# Minibinder mutations against a Roadblock/LAMTOR2 domain

The target is a Roadblock/LAMTOR2 domain-containing protein from Oceanospirillaceae.

Target sequence: MNKRWTQVLNQSRGNQSMQYANSRYANAEMIAATLKRMVKSANGTIMSAAAMTTDGFIIGSALRDETNQDTFAAMNASLLVLAQRTSEEVAIGELKQVMVQGSEGVMHLTHIGSDAVLAVATDPSANMGRILLETRSISVRIQEYLNAGQNDPKTEEVSPNNSGPAASGQN

Starting binder sequence: DDDDATIYIRIRIRRDPDGDPSLSIRVIVRDGDKEYSFAIRVDEDGEIERLESNLPIRPELADEAKKVAKRILESFQ

Structure prediction before any mutation:
Amino acid sequence: MNKRWTQVLNQSRGNQSMQYANSRYANAEMIAATLKRMVKSANGTIMSAAAMTTDGFIIGSALRDETNQDTFAAMNASLLVLAQRTSEEVAIGELKQVMVQGSEGVMHLTHIGSDAVLAVATDPSANMGRILLETRSISVRIQEYLNAGQNDPKTEEVSPNNSGPAASGQN
Amino acid sequence: DDDDATIYIRIRIRRDPDGDPSLSIRVIVRDGDKEYSFAIRVDEDGEIERLESNLPIRPELADEAKKVAKRILESFQ
Repeated sequence: MNKRWTQVLNQSRGNQSMQYANSRYANAEMIAATLKRMVKSANGTIMSAAAMTTDGFIIGSALRDETNQDTFAAMNASLLVLAQRTSEEVAIGELKQVMVQGSEGVMHLTHIGSDAVLAVATDPSANMGRILLETRSISVRIQEYLNAGQNDPKTEEVSPNNSGPAASGQN
Repeated sequence: DDDDATIYIRIRIRRDPDGDPSLSIRVIVRDGDKEYSFAIRVDEDGEIERLESNLPIRPELADEAKKVAKRILESFQ
């Protein structure tokens, strides 16, 4: 309630809402279309999906009309925070996936880069291994749209050694 | 033995025939063959009725789980 007004005021203080949408999520239509295709092609196994910021703003979605998007995003952002703190508590590696089992289905949460979250709701009977692979694939694709839409200069090309992040010789 | 860990969060809302709804959250972390878990059940007011864990958990983690449970309960009421 009051927190949503505070978020709106903070954003309008920093930039115009129209310019904010264009400059941050220029490929939002592509992201929404990608999610809608995934839901449609799943033949009922995937019920809905959304990409959102870690602050709880929807970037693109394939949600049912009855879904309150703001509540959906806030709830999933809170669940991801709980998962992050649990990961810190037990000192495990990077958090790869969060699976939230509810009464009507399973919500799968994964990071899209450092700044966004993919949430995918599936039927309880869905094959969890396939969903994990699909959410990871879609997360990578959405990350590519987010990066392309930011007009990011290639400042990362000048990093020393140009070392790849996955050049790890981990056993 | 993968380098990444998966966290499973199970949320169950129970409606007893003669009672108010209650909510259970179970958080499970699997890292190879190791598993850590804790579970919280809250009443309709969001107060903790039950806390189970196979490890001592810090109060900050229990408080975070309670906050999540309250938010979920509010969305159903």

All structures and binding effects described here are computed predictions rather than measurements.

## The binder's sheet and helix

Trial 1 changes the starting binder's isoleucine 9 to tyrosine, arginine 10 to tyrosine, valine 29 to glutamate and leucine 61 to tyrosine. The result is a large predicted loss. Originally, Ile9 and Arg10 lie along target strand residues Val98 to Gln101, Val29 meets target Val90 and Ile92, and Leu61 rests on the target helix. The variant cannot be placed reliably. Added bulk or a charge beside hydrophobic residues could be responsible.

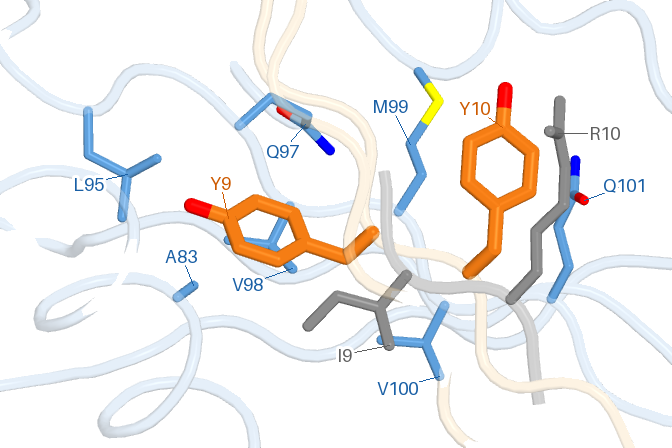
Isoleucine 9 to tyrosine and arginine 10 to tyrosine, overlaid on the earlier pose near target Val98 to Gln101, with old side chains gray, new ones orange and target residues blue. Dashes in these pictures mark polar contacts in a single prediction; a bond that most other predictions lack is treated as absent in the text.

Trial 2, phenylalanine 38 to arginine, is expected to reduce affinity sharply. Phe38, on the binder's third strand, only grazes target Thr86, yet its replacement leaves the binding mode uncertain. So light a contact does not explain the loss; the ring may instead support the binder's own fold.

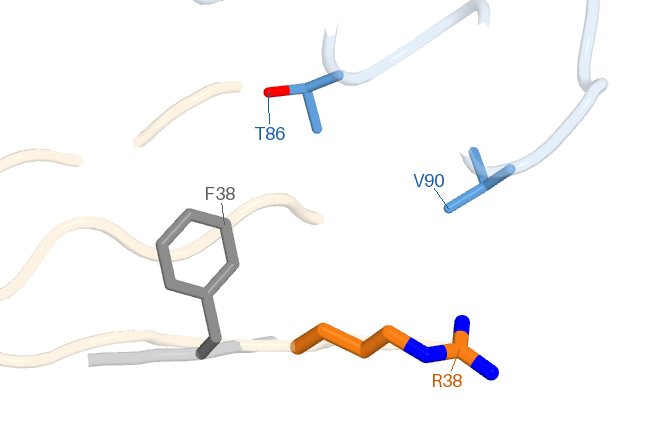
Phenylalanine 38 to arginine, near target Thr86 and Val90.

Trial 3 combines isoleucine 11 to valine with glutamate 64 to arginine and underperforms the starting design in silico. Binder Ile11 packs against target Leu79 and Val100 and forms a backbone hydrogen bond with Gln101, whereas valine keeps only faint contact. Binder Arg64 retains the packing of Glu64 but replaces a salt bridge to target Arg85 with neighboring positive charges. Either change could contribute.

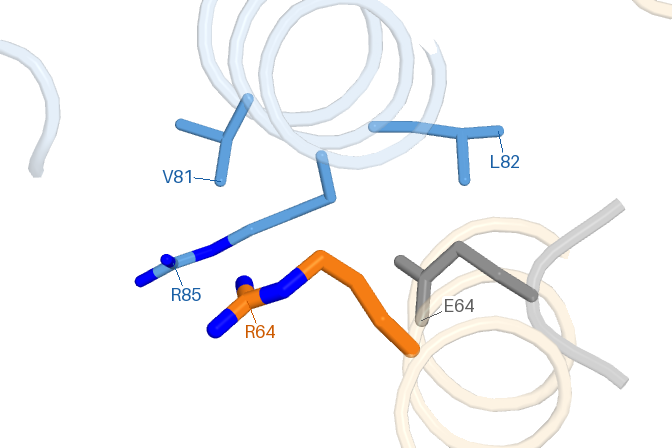
Glutamate 64 to arginine, beside target Val81, Leu82 and Arg85.

## The paired strands and adjoining target loop

In trial 4, alanine 5 to asparagine and arginine 58 to serine give a large predicted gain. Binder Asn5 keeps alanine's backbone pairing with target Lys96 and adds hydrogen bonds to the backbone of target Ile92 and Glu94. An amide side chain suits such a loop, where peptide groups are available as partners. Binder Ser58 trades a salt bridge with target Glu89 for a hydrogen bond, preserving the existing backbone bond. The contributions cannot be separated, and both mutations enter the running best.

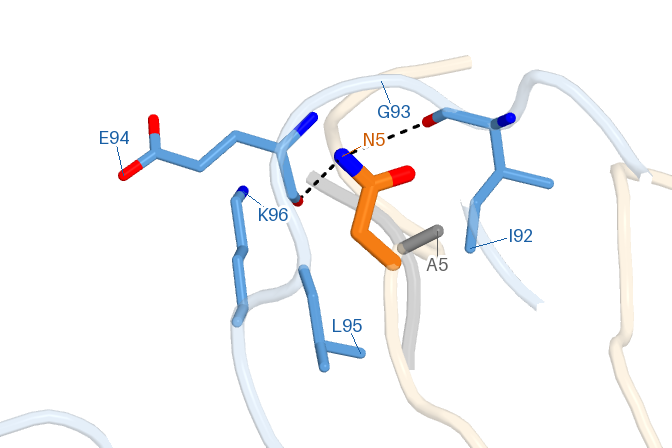
Alanine 5 to asparagine, beside target Ile92 to Lys96.

Trial 5 tests asparagine 5 to histidine with isoleucine 9 to valine, and the predicted effect is negative. Binder His5 loses asparagine's hold on the target loop, and the pose shifts. Binder position 9 now pairs with target Gln97 and Met99 instead of Met99 and Gln101, while binder Ile7 moves toward target Ile92 and Gly93. This suggests that the strand has slipped out of its earlier register.

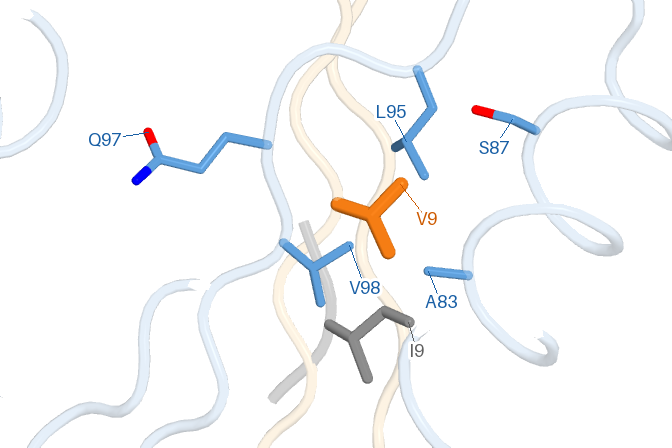
Isoleucine 9 to valine near target Ala83, Leu95 and Gln97, with the old binder overlaid on the new pose.

Trial 6 introduces threonine 6 to arginine and isoleucine 11 to arginine. The pair is computed to be strongly unfavorable. Binder Arg6 only brushes target Gln97, against which threonine packs, and binder Val27 loses target Leu82. Binder Arg11 keeps the contacts with target Val100 and Gln101, although a charge beside valine may be costly. These modest changes do not fully explain the size of the loss.

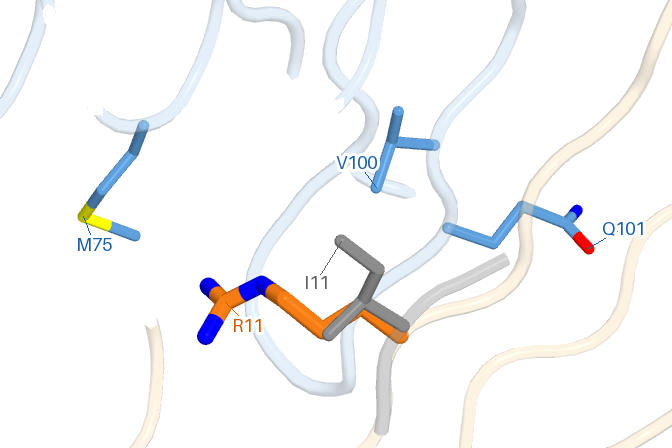
Isoleucine 11 to arginine near target Met75, Val100 and Gln101, with the old binder overlaid on the new pose.

With isoleucine 7 to leucine and leucine 61 to glutamine, trial 7 greatly underperforms in silico. In the running best, binder Ile7 sits among target Ala83, Thr86, Ser87 and Leu95, and Leu61 covers target Arg85, Thr86 and Glu89. No dependable arrangement emerges for the variant. Leucine favors strands less than isoleucine does, and glutamine is more polar than leucine, so either could disturb this packing.

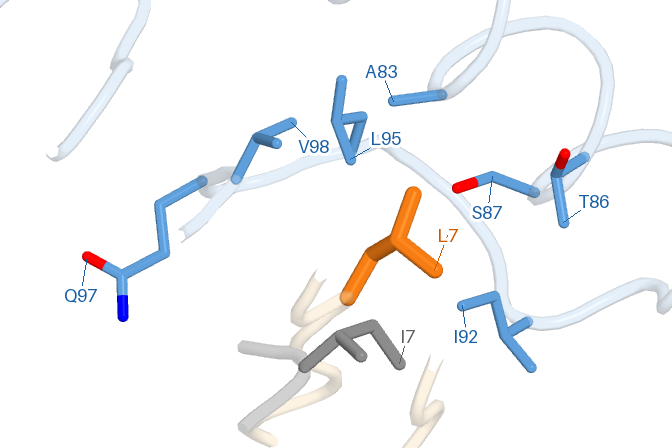
Isoleucine 7 to leucine, among target Ala83, Thr86, Ser87 and Leu95.

## The periphery

Trial 8, leucine 55 to glutamine, is expected to reduce affinity. Neither residue in this binder loop contacts the target steadily. Elsewhere, binder Ile9 and Val27 lose target Leu79 and Leu82, respectively, while Ile7 gains target Ile92. The effect may be indirect, through altered packing within the binder.

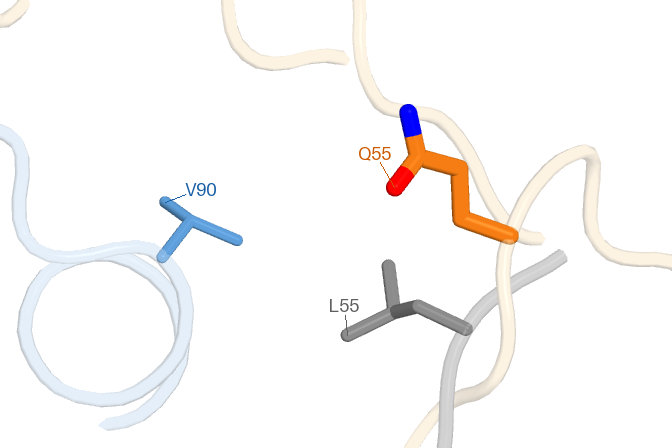
Leucine 55 to glutamine, near target Val90.

Trial 9 changes aspartate 1 to glycine and is computed to be neutral. The binder's terminal residue has no lasting target contact in either form. Binder Ile7 gains contact with target Ile92 without evident benefit, and Asp1 stays.

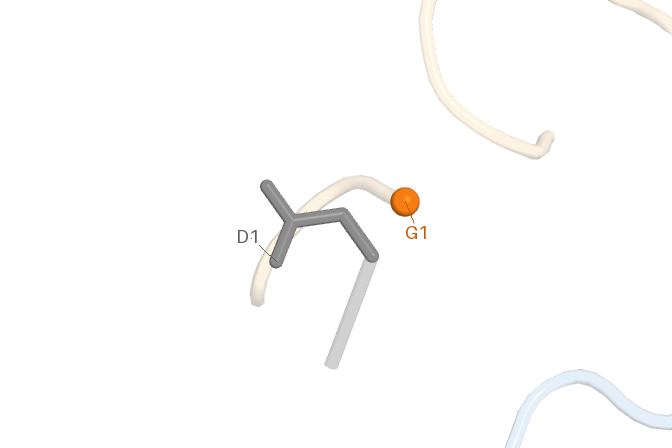
Aspartate 1 to glycine, with the old binder overlaid on the new pose and no target residue nearby.

In trial 10, lysine 34 to arginine leaves predicted affinity essentially unchanged. The mutation preserves a positive charge at a binder position that does not engage the target, and it is not kept.

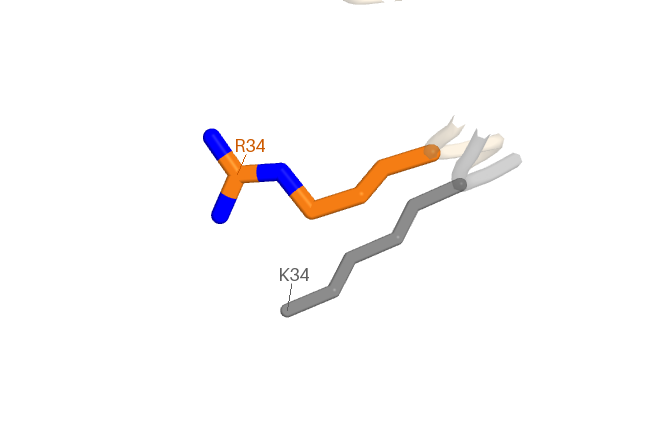
Lysine 34 to arginine, with no target residue close enough to draw.

## Packing between the target strand and helix

Trial 11, isoleucine 7 to valine, is expected to enhance affinity. Binder Val7 retains backbone pairing with target Gln97 and Met99 and packing against Ala83 and Leu95, but gives up target Thr86 and Ser87. Valine is branched at the beta carbon like isoleucine and is one carbon smaller, so it may fit more comfortably against the helix while preserving the strand. It joins the running best.

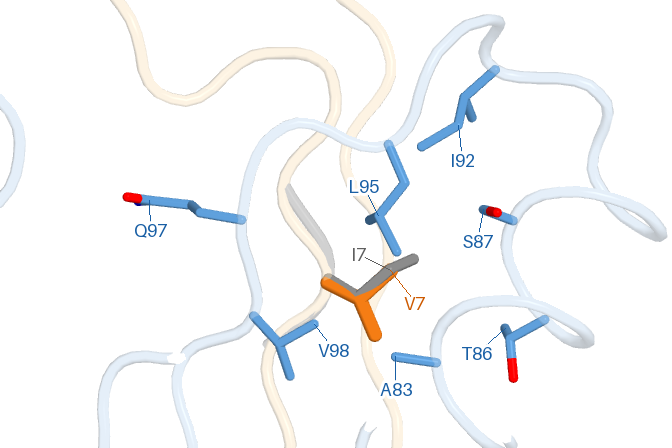
Isoleucine 7 to valine, among target Ala83, Thr86, Ser87 and Leu95.

Trial 12 brings together tyrosine 8 to phenylalanine, valine 29 to alanine, serine 75 to glutamine and phenylalanine 76 to tyrosine. The predicted effect is positive. As before, binder position 8 rests on target Met99, position 29 meets target Ile92, position 75 skims target Thr71 and Met75, and position 76 makes no stable contact. Binder Ile9 exchanges target Val98 for Leu82, and binder Tyr36 gains target Ile92. Subtle repacking may explain the gain, but no single mutation can be credited. All four are carried forward.

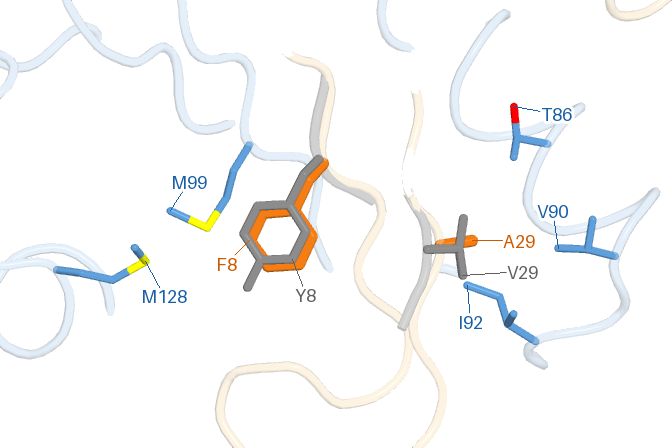
Valine 29 to alanine and tyrosine 8 to phenylalanine, near target Val90, Ile92 and Met99.

Trial 13 changes isoleucine 9 to leucine, arginine 30 to tyrosine, aspartate 31 to histidine and leucine 61 to phenylalanine, for a large predicted loss. Binder Leu9 pairs with target Gln97 and Met99, suggesting the same slip as in trial 5. Binder Tyr30 loses a marginal contact with target Ile92, while position 31 still packs there. Binder Phe61 reaches target Leu82, but binder Glu64 and Ala65 lose it, perhaps displaced by the ring.

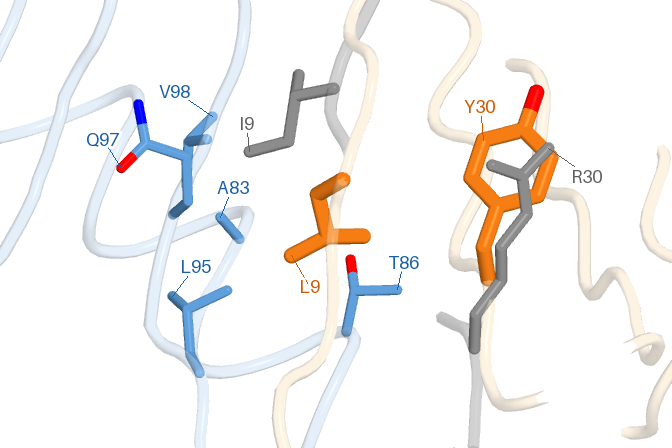
Isoleucine 9 to leucine and arginine 30 to tyrosine, with target Ala83, Leu95 and Val98 and the old binder overlaid on the new pose.

## The first strand and the helix contact

Trial 14, aspartate 4 to serine, has no appreciable predicted effect. Binder Asp4 makes only glancing contact with target Lys96, and serine makes no steady contact, suggesting that this charge pair contributes little. Asp4 remains.

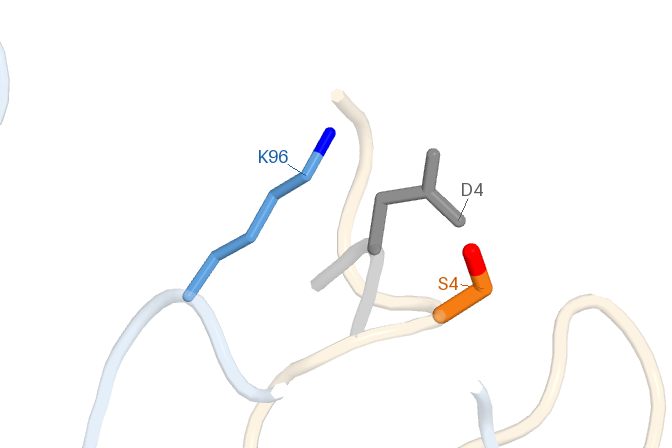
Aspartate 4 to serine, near target Lys96.

Trial 15 combines threonine 6 to tryptophan, phenylalanine 8 to tryptophan, arginine 10 to asparagine and leucine 61 to histidine. The set is computed to be highly unfavorable. Binder Trp6 and Trp8 extend their packing to target Met99 and Gln101, respectively, His61 adds a hydrogen bond to target Thr86, and position 10 stays marginal. However, binder Asn5 no longer packs against target Glu94 and Lys96, and Ile9 loses target Leu82. The added contacts may come at the expense of a better fit.

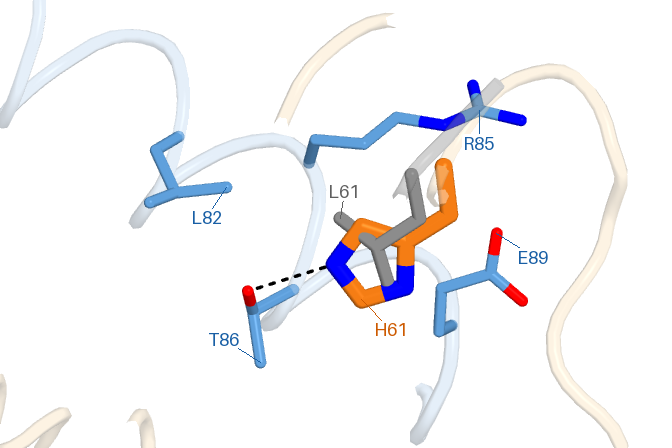
Leucine 61 to histidine, against target Leu82, Arg85, Thr86 and Glu89.

For trial 16, asparagine 5 to serine with leucine 61 to methionine, the predicted effect is strongly negative. Binder Ser5 keeps backbone pairing with target Lys96 but loses the hydrogen bond to Glu94, plausibly because it is too short. Binder Met61 meets the same target residues as leucine, though binder Ser58 loses its backbone bond to target Glu89. Neither mutation is retained.

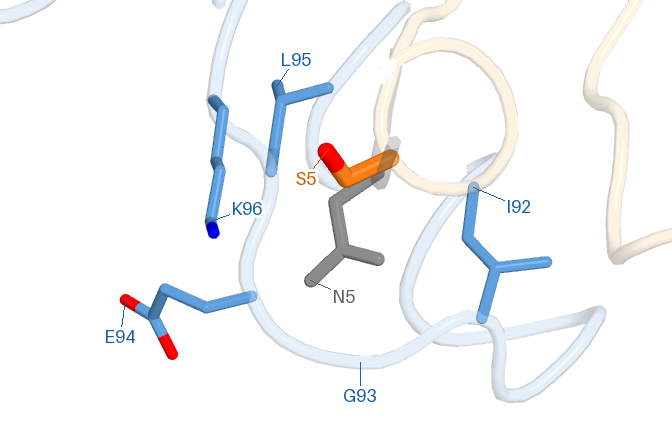
Asparagine 5 to serine, beside target Ile92 to Lys96.

## The interface as a whole

The best design overall comes from trial 12 and far outperforms the starting binder in silico. It carries Asn5, Val7, Phe8, Ala29, Ser58, Gln75 and Tyr76.

Final binder sequence: DDDDNTVFIRIRIRRDPDGDPSLSIRVIARDGDKEYSFAIRVDEDGEIERLESNLPISPELADEAKKVAKRILEQYQ

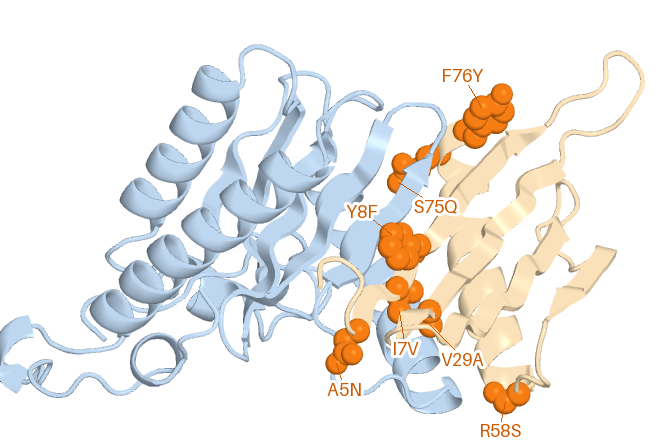
The final complex, with the target pale blue, the binder pale orange and side chains that differ from the start as orange spheres.

The predictions favor a binder strand paired in register with target Lys96 to Gln101. At binder position 5 they favor asparagine, whose amide reaches the target loop backbone. Positions 7, 9 and 11 suit beta-branched hydrophobic residues: valine at 7, the only gain isolated to one mutation, and isoleucine at 9 and 11. Binder Phe8 covers target Met99.

Along the target helix, the favored design places hydrophobic Val27, Ala65 and Val68 around target Leu82, acidic Glu64 opposite target Arg85, and small, polar Ser58 beside target Glu89. Binder Ala29 and Tyr36 meet target Ile92. Leucine appears preferable at binder position 61, although every replacement there comes with other mutations.

The predictions argue against charged or polar replacements for binder Phe38 and Leu55, even though neither has much target contact in the designs where it is replaced. Less certainly, because the evidence comes from combined mutations, they disfavor adding arginine or bulkier aromatics to the pairing strand, placing a positive charge against target Arg85, and making changes that shift the strand's register.